# Side-chain substitutions in a minibinder against a DUF1795 domain-containing protein

The starting design is a 67-residue, three-helix minibinder that lies against the strands and loops of its target, a DUF1795 domain-containing protein.

Target sequence: MTELRYPSDDFPAPVGVRVVAPERWVPLPHVGLPLALGREVDPGEFNPNVIVTVSRIRAEQTLDDAHAEVLRKLRPMPRLRELDGGEVDVDGLPGRWLEASFKGGGGIVLVQAVRTVVVPRGPVADLVQTTGTCTLTQHPWAAAEIRAVQESLRVDR

Starting binder sequence: FREYYPESLLKYLLKLFNKYLKIFRDSKDKEEKAKAKNQALGVMILIDAAHGIPMKPFVDMFDKAQQ

A model of the two together, with the target as the first chain:
């Protein structure tokens, strides 16, 4: 008989994640995500936000596969425009990023910036994504704050 | 029987989205409509992130609600 354990080398815990919340960014707890934070704004305005997700994937799944899935999900959005993208270092790991705009409904255009990294975990991997969202009108000031949160990501392997 | 079980987070978020969409559609108060719109957009984003449910159907619901 053999005892099996969680967490263990064969059954690793999900990777831990950390970000730094800048001034006026507050936690959005109780939403079923590892991390979520929103930017305080004037009443009646959209709250820019950053959401962090952690998903368990097969070890052979690649960063390019994960990034392609981001594109696949965004392409159907109304008036989608890919604004920018590329390669990025995420806490010493290779990552990809994409920024796109699309119609969010209610006469609002949204901009999302998605950063993706695949964290090896022995027999499996963890997919870590940060998604920052603001309106197109807010983008000139909000983009830098969102990027600062995304750049602060640390992965606790 | 079904109501005996705890409500899932997804079911709660879907109810919350529909609540704010209804306020956006029906309210006569400009400030209330704007707040509801922004709340519904935020919930749509959370539903996609937490459950992988695409945003586009929710955007379509917004477009219908503006009519």
């Amino acid at each position: 008989m053999t005892e099996l354990r969680y967490p263990s080398d064969d059954f690793p815990a999900p990777v831990g994640v950390r970000v730094v919340a800048p001034e006026r960014w507050v936690p959005l707890p109780h939403v079923g995500l590892p991390l979520a934070l929103g930017r305080e704004v004037d009443p009646g305005e959209f709250n820019p936000n950053v959401i962090v997700t952690v998903s368990r994937i097969r070890a052979e799944q690649t960063l390019d596969d994960a990034h392609a899935e981001v594109l696949r999900k965004l392409r159907p959005m109304p008036r989608l425009r890919e604004l920018d993208g590329g390669e990025v270092d995420v806490d010493g790991l290779p990552g990809r990023w994409l920024e796109a705009s699309f119609k969010g409904g209610g006469g609002i255009v949204l901009v999302q910036a998605v950063r993706t990294v695949v964290v090896p975990r022995g027999p499996v991997a963890d997919l870590v994504q940060t998604t920052g969202t603001c309106t197109l009108t807010q983008h000139p000031w909000a983009a830098a704050e969102i990027r600062a949160v995304q750049e602060s990501l640390r992965v606790d392997r | 029987f079904r109501e005996y079980y705890p409500e899932s987070l997804l079911k709660y978020l879907l109810k919350l989205f529909n609540k704010y969409l209804k306020i956006f559609r029906d309210s006569k108060d400009k400030e209330e409509k704007a707040k509801a719109k922004n709340q519904a957009l935020g919930v749509m984003i959370l539903i996609d992130a937490a459950h992988g449910i695409p945003m586009k159907p929710f955007v379509d619901m917004f477009d219908k609600a503006q009519q």

Binder helix 2 supplies much of the interface. Its K37 and N38 hydrogen-bond to the backbone of target loops, while L41, I45, L46 and A49 cover a largely nonpolar surface that includes target V31, F46, I51 and I108. Helix 3 runs past target P76 and M77 and along the glycine-rich stretch from G104 to G106.

All structures here are computed, and each effect on binding is a judgment drawn from a model's assessment of the interface, not a measurement. Every variant is made from, and compared with, the best design so far, called the template.

1. The first variant combines F24L, A49G and F62Y. In the starting binder, F24 grazes target G106, A49 rests on target I51, and F62 lies against target G105. Together the substitutions are predicted to be severely damaging. No reliable bound arrangement emerges. Glycine may weaken helix 2 and remove its contact with I51, but the three effects cannot be separated.

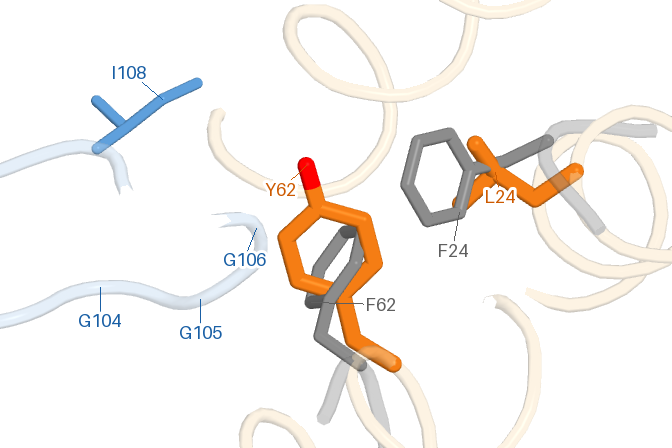
F62Y and F24L near target G104, G105, G106 and I108, with old side chains in gray, new ones in orange and target residues in blue. Each close-up shows one of several predicted models, with close polar atoms joined by dashes; the text counts only contacts that most of the models share.

2. E31L replaces a helix 2 glutamate that only brushes target P43. The substitution is expected to enhance affinity, and the variant becomes the template. Leucine packs against P43, and binder A34 gains contact with target G44. A nonpolar side chain probably suits the proline ring better than a carboxylate does.

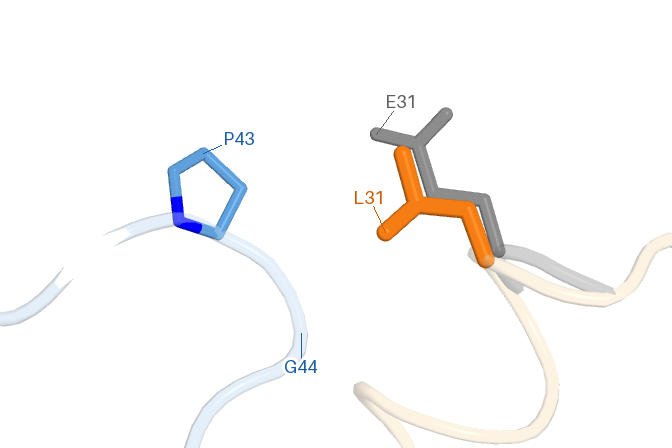
E31L beside target P43 and G44.

3. A34V, D48V and Q66L are made together. Binder A34 touches target G44, D48 forms a salt bridge with target K73, and Q66 rests on target G106. A large reduction in affinity is expected. L66 keeps its contact, but V34 hardly reaches G44, the salt bridge disappears, and binder L31, N38 and L46 each lose an interaction. The missing charge pair or crowding at position 34 could be responsible, though neither is tested alone.

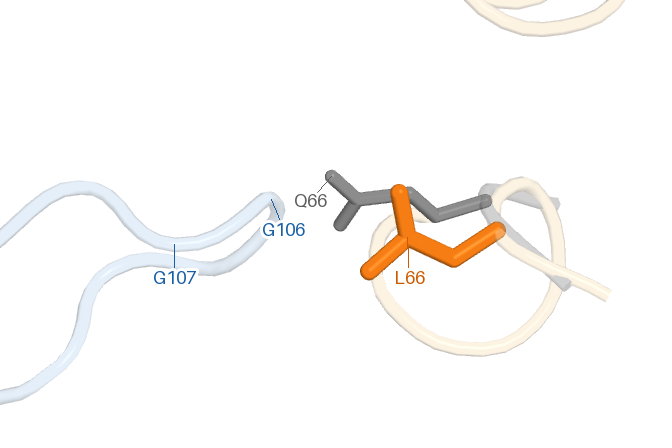
Q66L beside target G106 and G107.

4. L46F enlarges a helix 2 residue that sits against target V31 and I51. The change is predicted to be tolerated, with no clear gain, so leucine stays. Phenylalanine meets the same partners, suggesting that this nonpolar patch has room for a ring but no need of one.

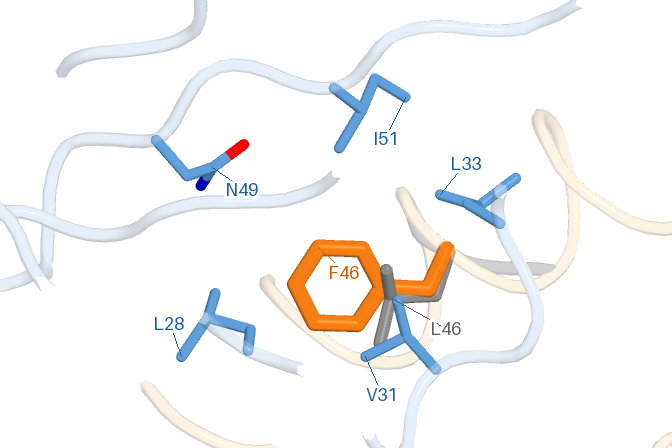
L46F among target L28, V31, L33, N49 and I51.

5. Q66E places a charge near the end of helix 3, where glutamine contacts target G106. Predicted affinity is essentially unchanged, and the template keeps Q66. Glutamate retains the contact and adds a hydrogen bond to the backbone of target G107, a gain perhaps offset by the cost of drawing a charge out of water.

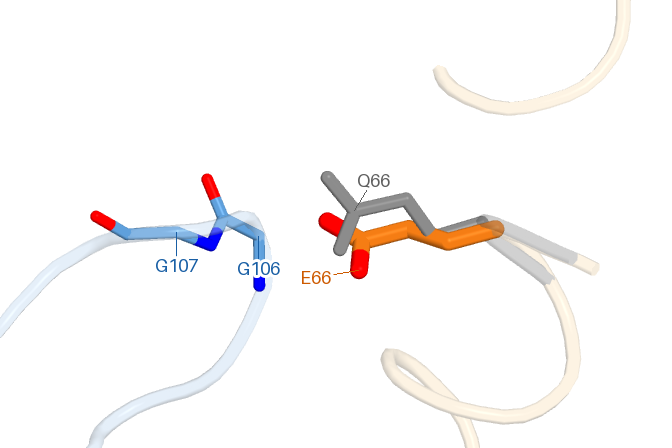
Q66E beside target G106 and G107.

6. K56W exchanges the helix 3 lysine lying on target P76 for a bulky aromatic residue. The substitution is predicted to be damaging. Tryptophan still touches P76, so the contacts offer no clear explanation.

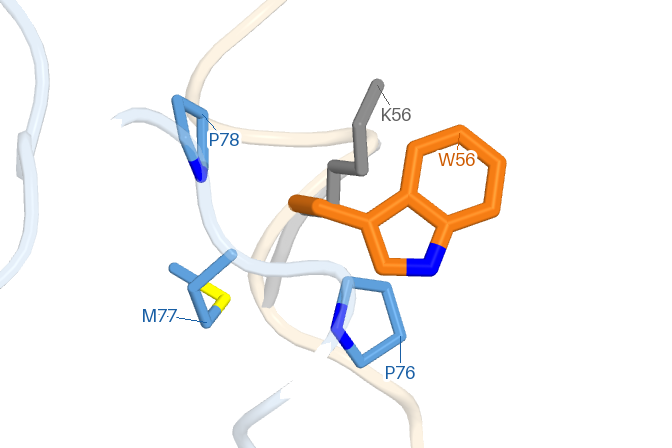
K56W near target P76, M77 and P78.

7. D63Q neutralizes a helix 3 aspartate that pairs with target K103. This variant is expected to reduce affinity. Glutamine finds no lasting partner on the target, although binder L9 picks up a contact with target V31. Loss of the salt bridge is the likely cause.

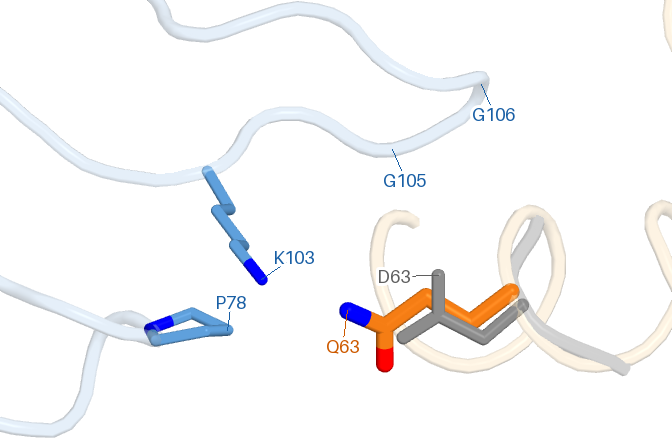
D63Q near target P78, K103, G105 and G106.

8. K56R returns to the lysine against target P76, this time preserving its charge. The exchange is predicted to be highly damaging. Arginine contacts target P78 instead, and the binder shifts, losing the hydrogen bond from N38 to target E45 and the contact of A50 with target L33. Since tryptophan also fares poorly, this site may disfavor large, flat groups whatever their charge.

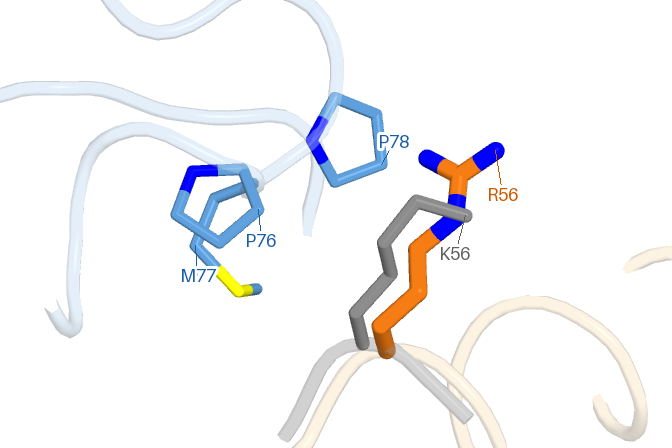
K56R near target P76, M77 and P78.

9. N38D alters a helix 2 asparagine that hydrogen-bonds to the backbone of target G44 and E45 and lies against E45 and F46. Affinity is expected to fall sharply. The binder can no longer be placed with confidence. Aspartate has nearly the same shape as asparagine, so the probable fault is a negative charge close to E45 and the loop's carbonyl oxygens.

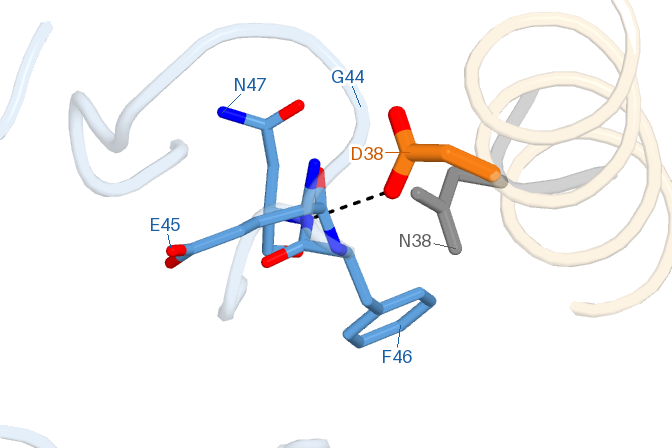
N38D beside target G44, E45, F46 and N47.

10. N38M, L41I and G42F remodel the middle of helix 2. In the template, N38 bonds to the target's G44–E45 backbone, L41 contacts target F46, G104 and I108, and G42 scarcely reaches F46. The set is predicted to be advantageous and joins E31L in the template. M38 lies against target E45, F46 and I108; I41 meets F46, I108 and L110; and F42 reaches L28 and N49. Broader nonpolar packing plausibly outweighs the loss of the asparagine's hydrogen bonds and of binder A50's contact with target L33, but no single substitution can be credited.

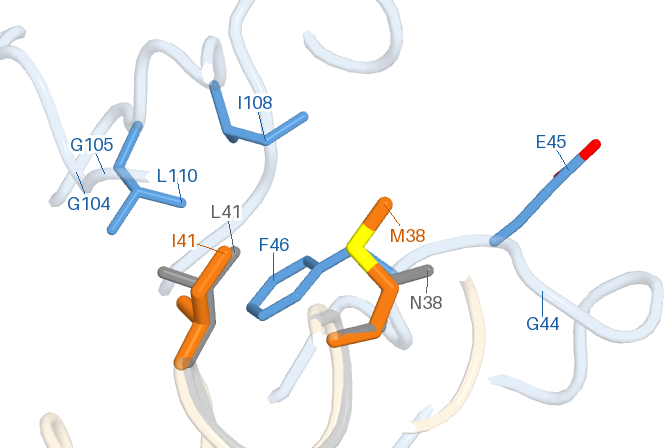
L41I and N38M among target G44, E45, F46, G104, G105, I108 and L110.

11. Y4D changes a loop residue near the binder's N terminus that has no consistent contact with the target. It is predicted to be tolerated and is not carried forward. Aspartate likewise stays clear of the target, which probably explains the indifference. Binder A50 regains target L33 without evident benefit.

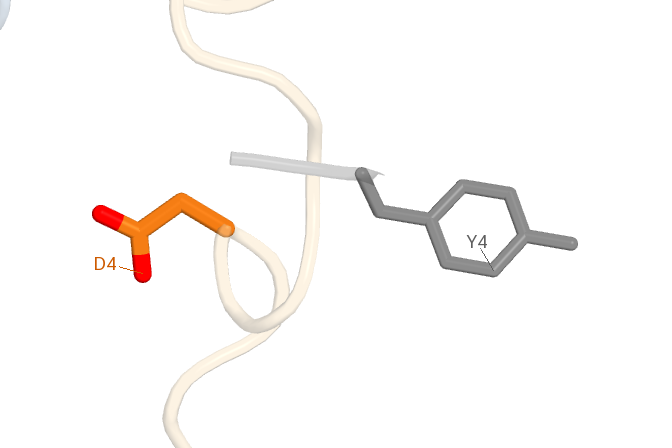
Y4D, with the old binder laid onto the new pose and no target residue close enough to draw.

12. F62L trims the helix 3 side chain that lies on target G105. Enhanced affinity is expected, and the template takes up the substitution. Leucine keeps the G105 contact, while binder D63 gains a hydrogen bond to the backbone of target G106, and Q66 to that of G106 and G107. Binder K56 leaves target P76. The smaller residue may let the helix settle more closely against the glycine-rich loop.

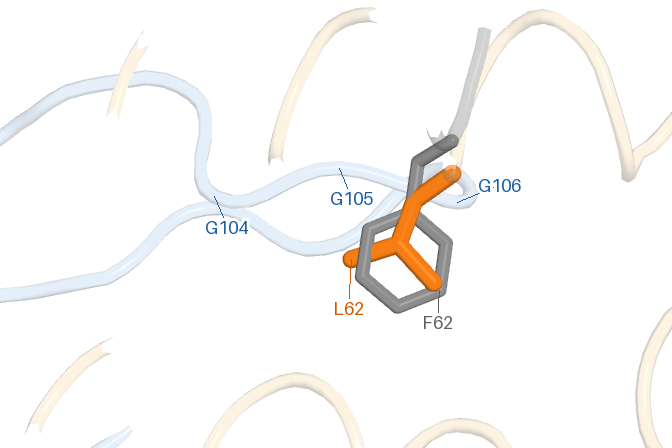
F62L beside target G104, G105 and G106.

13. F24Y adds a hydroxyl to a helix 1 residue that makes no persistent target contact in this template. The predicted effect is neutral, so F24 remains. Tyrosine just reaches target G106, and binder Q66 loses its hydrogen bonds to the target backbone, which suggests that those bonds contribute little by themselves.

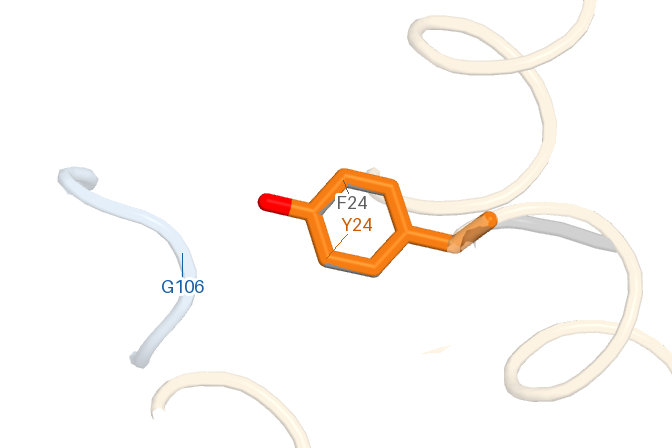
F24Y near target G106.

14. I45L moves the branch point of a helix 2 side chain in contact with target F46 and T133. Affinity is expected to hold steady, and isoleucine is retained. Leucine touches the same residues, so nonpolar bulk seems to matter more here than exact shape.

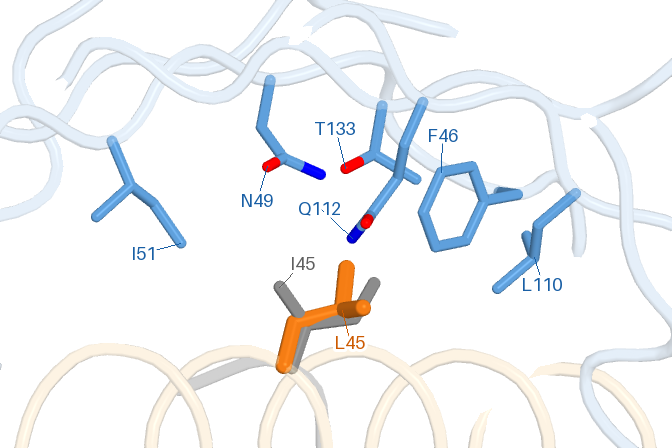
I45L among target F46, N49, I51, L110, Q112 and T133.

15. L46M puts a flexible, unbranched chain where leucine meets target V31 and I51. The substitution is predicted to be tolerated, leaving the template as it is. Methionine keeps V31 and trades I51 for target L33. As with phenylalanine, the patch appears to accept different hydrophobic shapes.

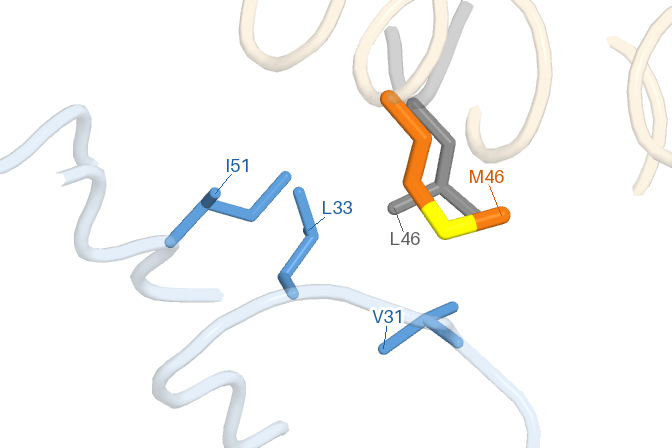
L46M beside target V31, L33 and I51.

16. M38A shortens the methionine that spans target E45, F46 and I108. Little change in affinity is expected, and M38 stays. Alanine touches only F46. The long side chain therefore seems dispensable, hinting that the gain in variant 10 owes more to L41I, G42F or the removal of asparagine than to methionine's added packing.

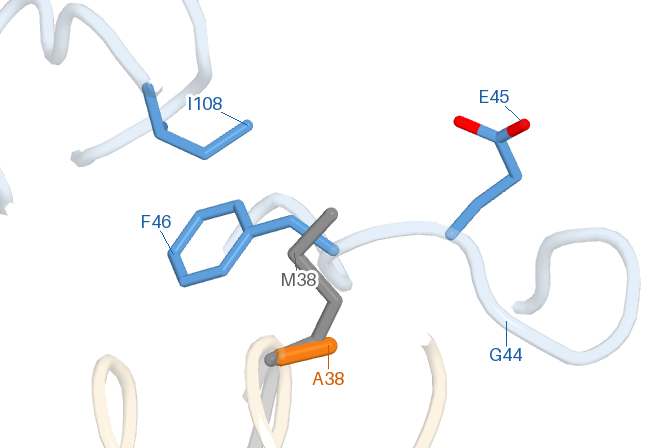
M38A near target G44, E45, F46 and I108.

The best design overall is variant 12, which carries E31L, N38M, L41I, G42F and F62L. Its interface is modelled with confidence, and it is predicted to be a large improvement on the starting design.

Final binder sequence: FREYYPESLLKYLLKLFNKYLKIFRDSKDKLEKAKAKMQAIFVMILIDAAHGIPMKPFVDMLDKAQQ

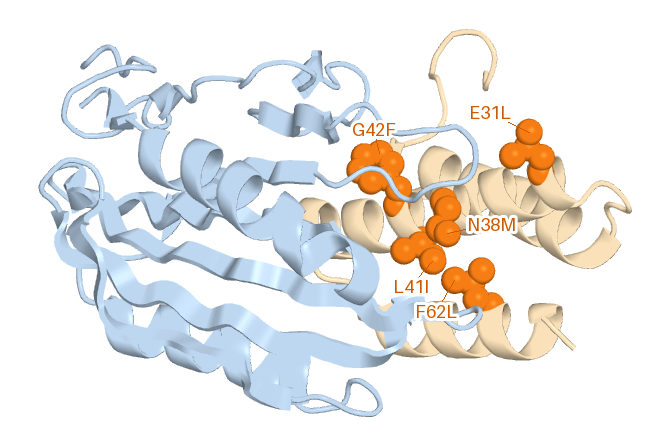
The whole final complex, with the target in pale blue, the binder in pale orange and the side chains that differ from the start as orange spheres.

Against this target, the predictions favor a mostly nonpolar face on binder helix 2. Leucine at position 31 suits target P43, and I41 and F42, adopted together with M38, cover the surface around target F46, I108, L110 and L28. Binder positions 45 and 46 accept each of the hydrophobic replacements tried, and position 38 can be methionine or alanine. On helix 3, leucine is preferred to phenylalanine at position 62, against the target's glycine-rich loop. Aspartate is preferred to glutamine at position 63, where it can reach target K103 or the G106 backbone.

The predictions argue against aspartate at binder position 38 and against tryptophan or arginine in place of K56. It is also prudent to keep the small A34 and A49, along with D48 opposite target K73, although the evidence for these comes only from combined substitutions. The single changes tried at binder positions 4, 24 and 66 make little predicted difference.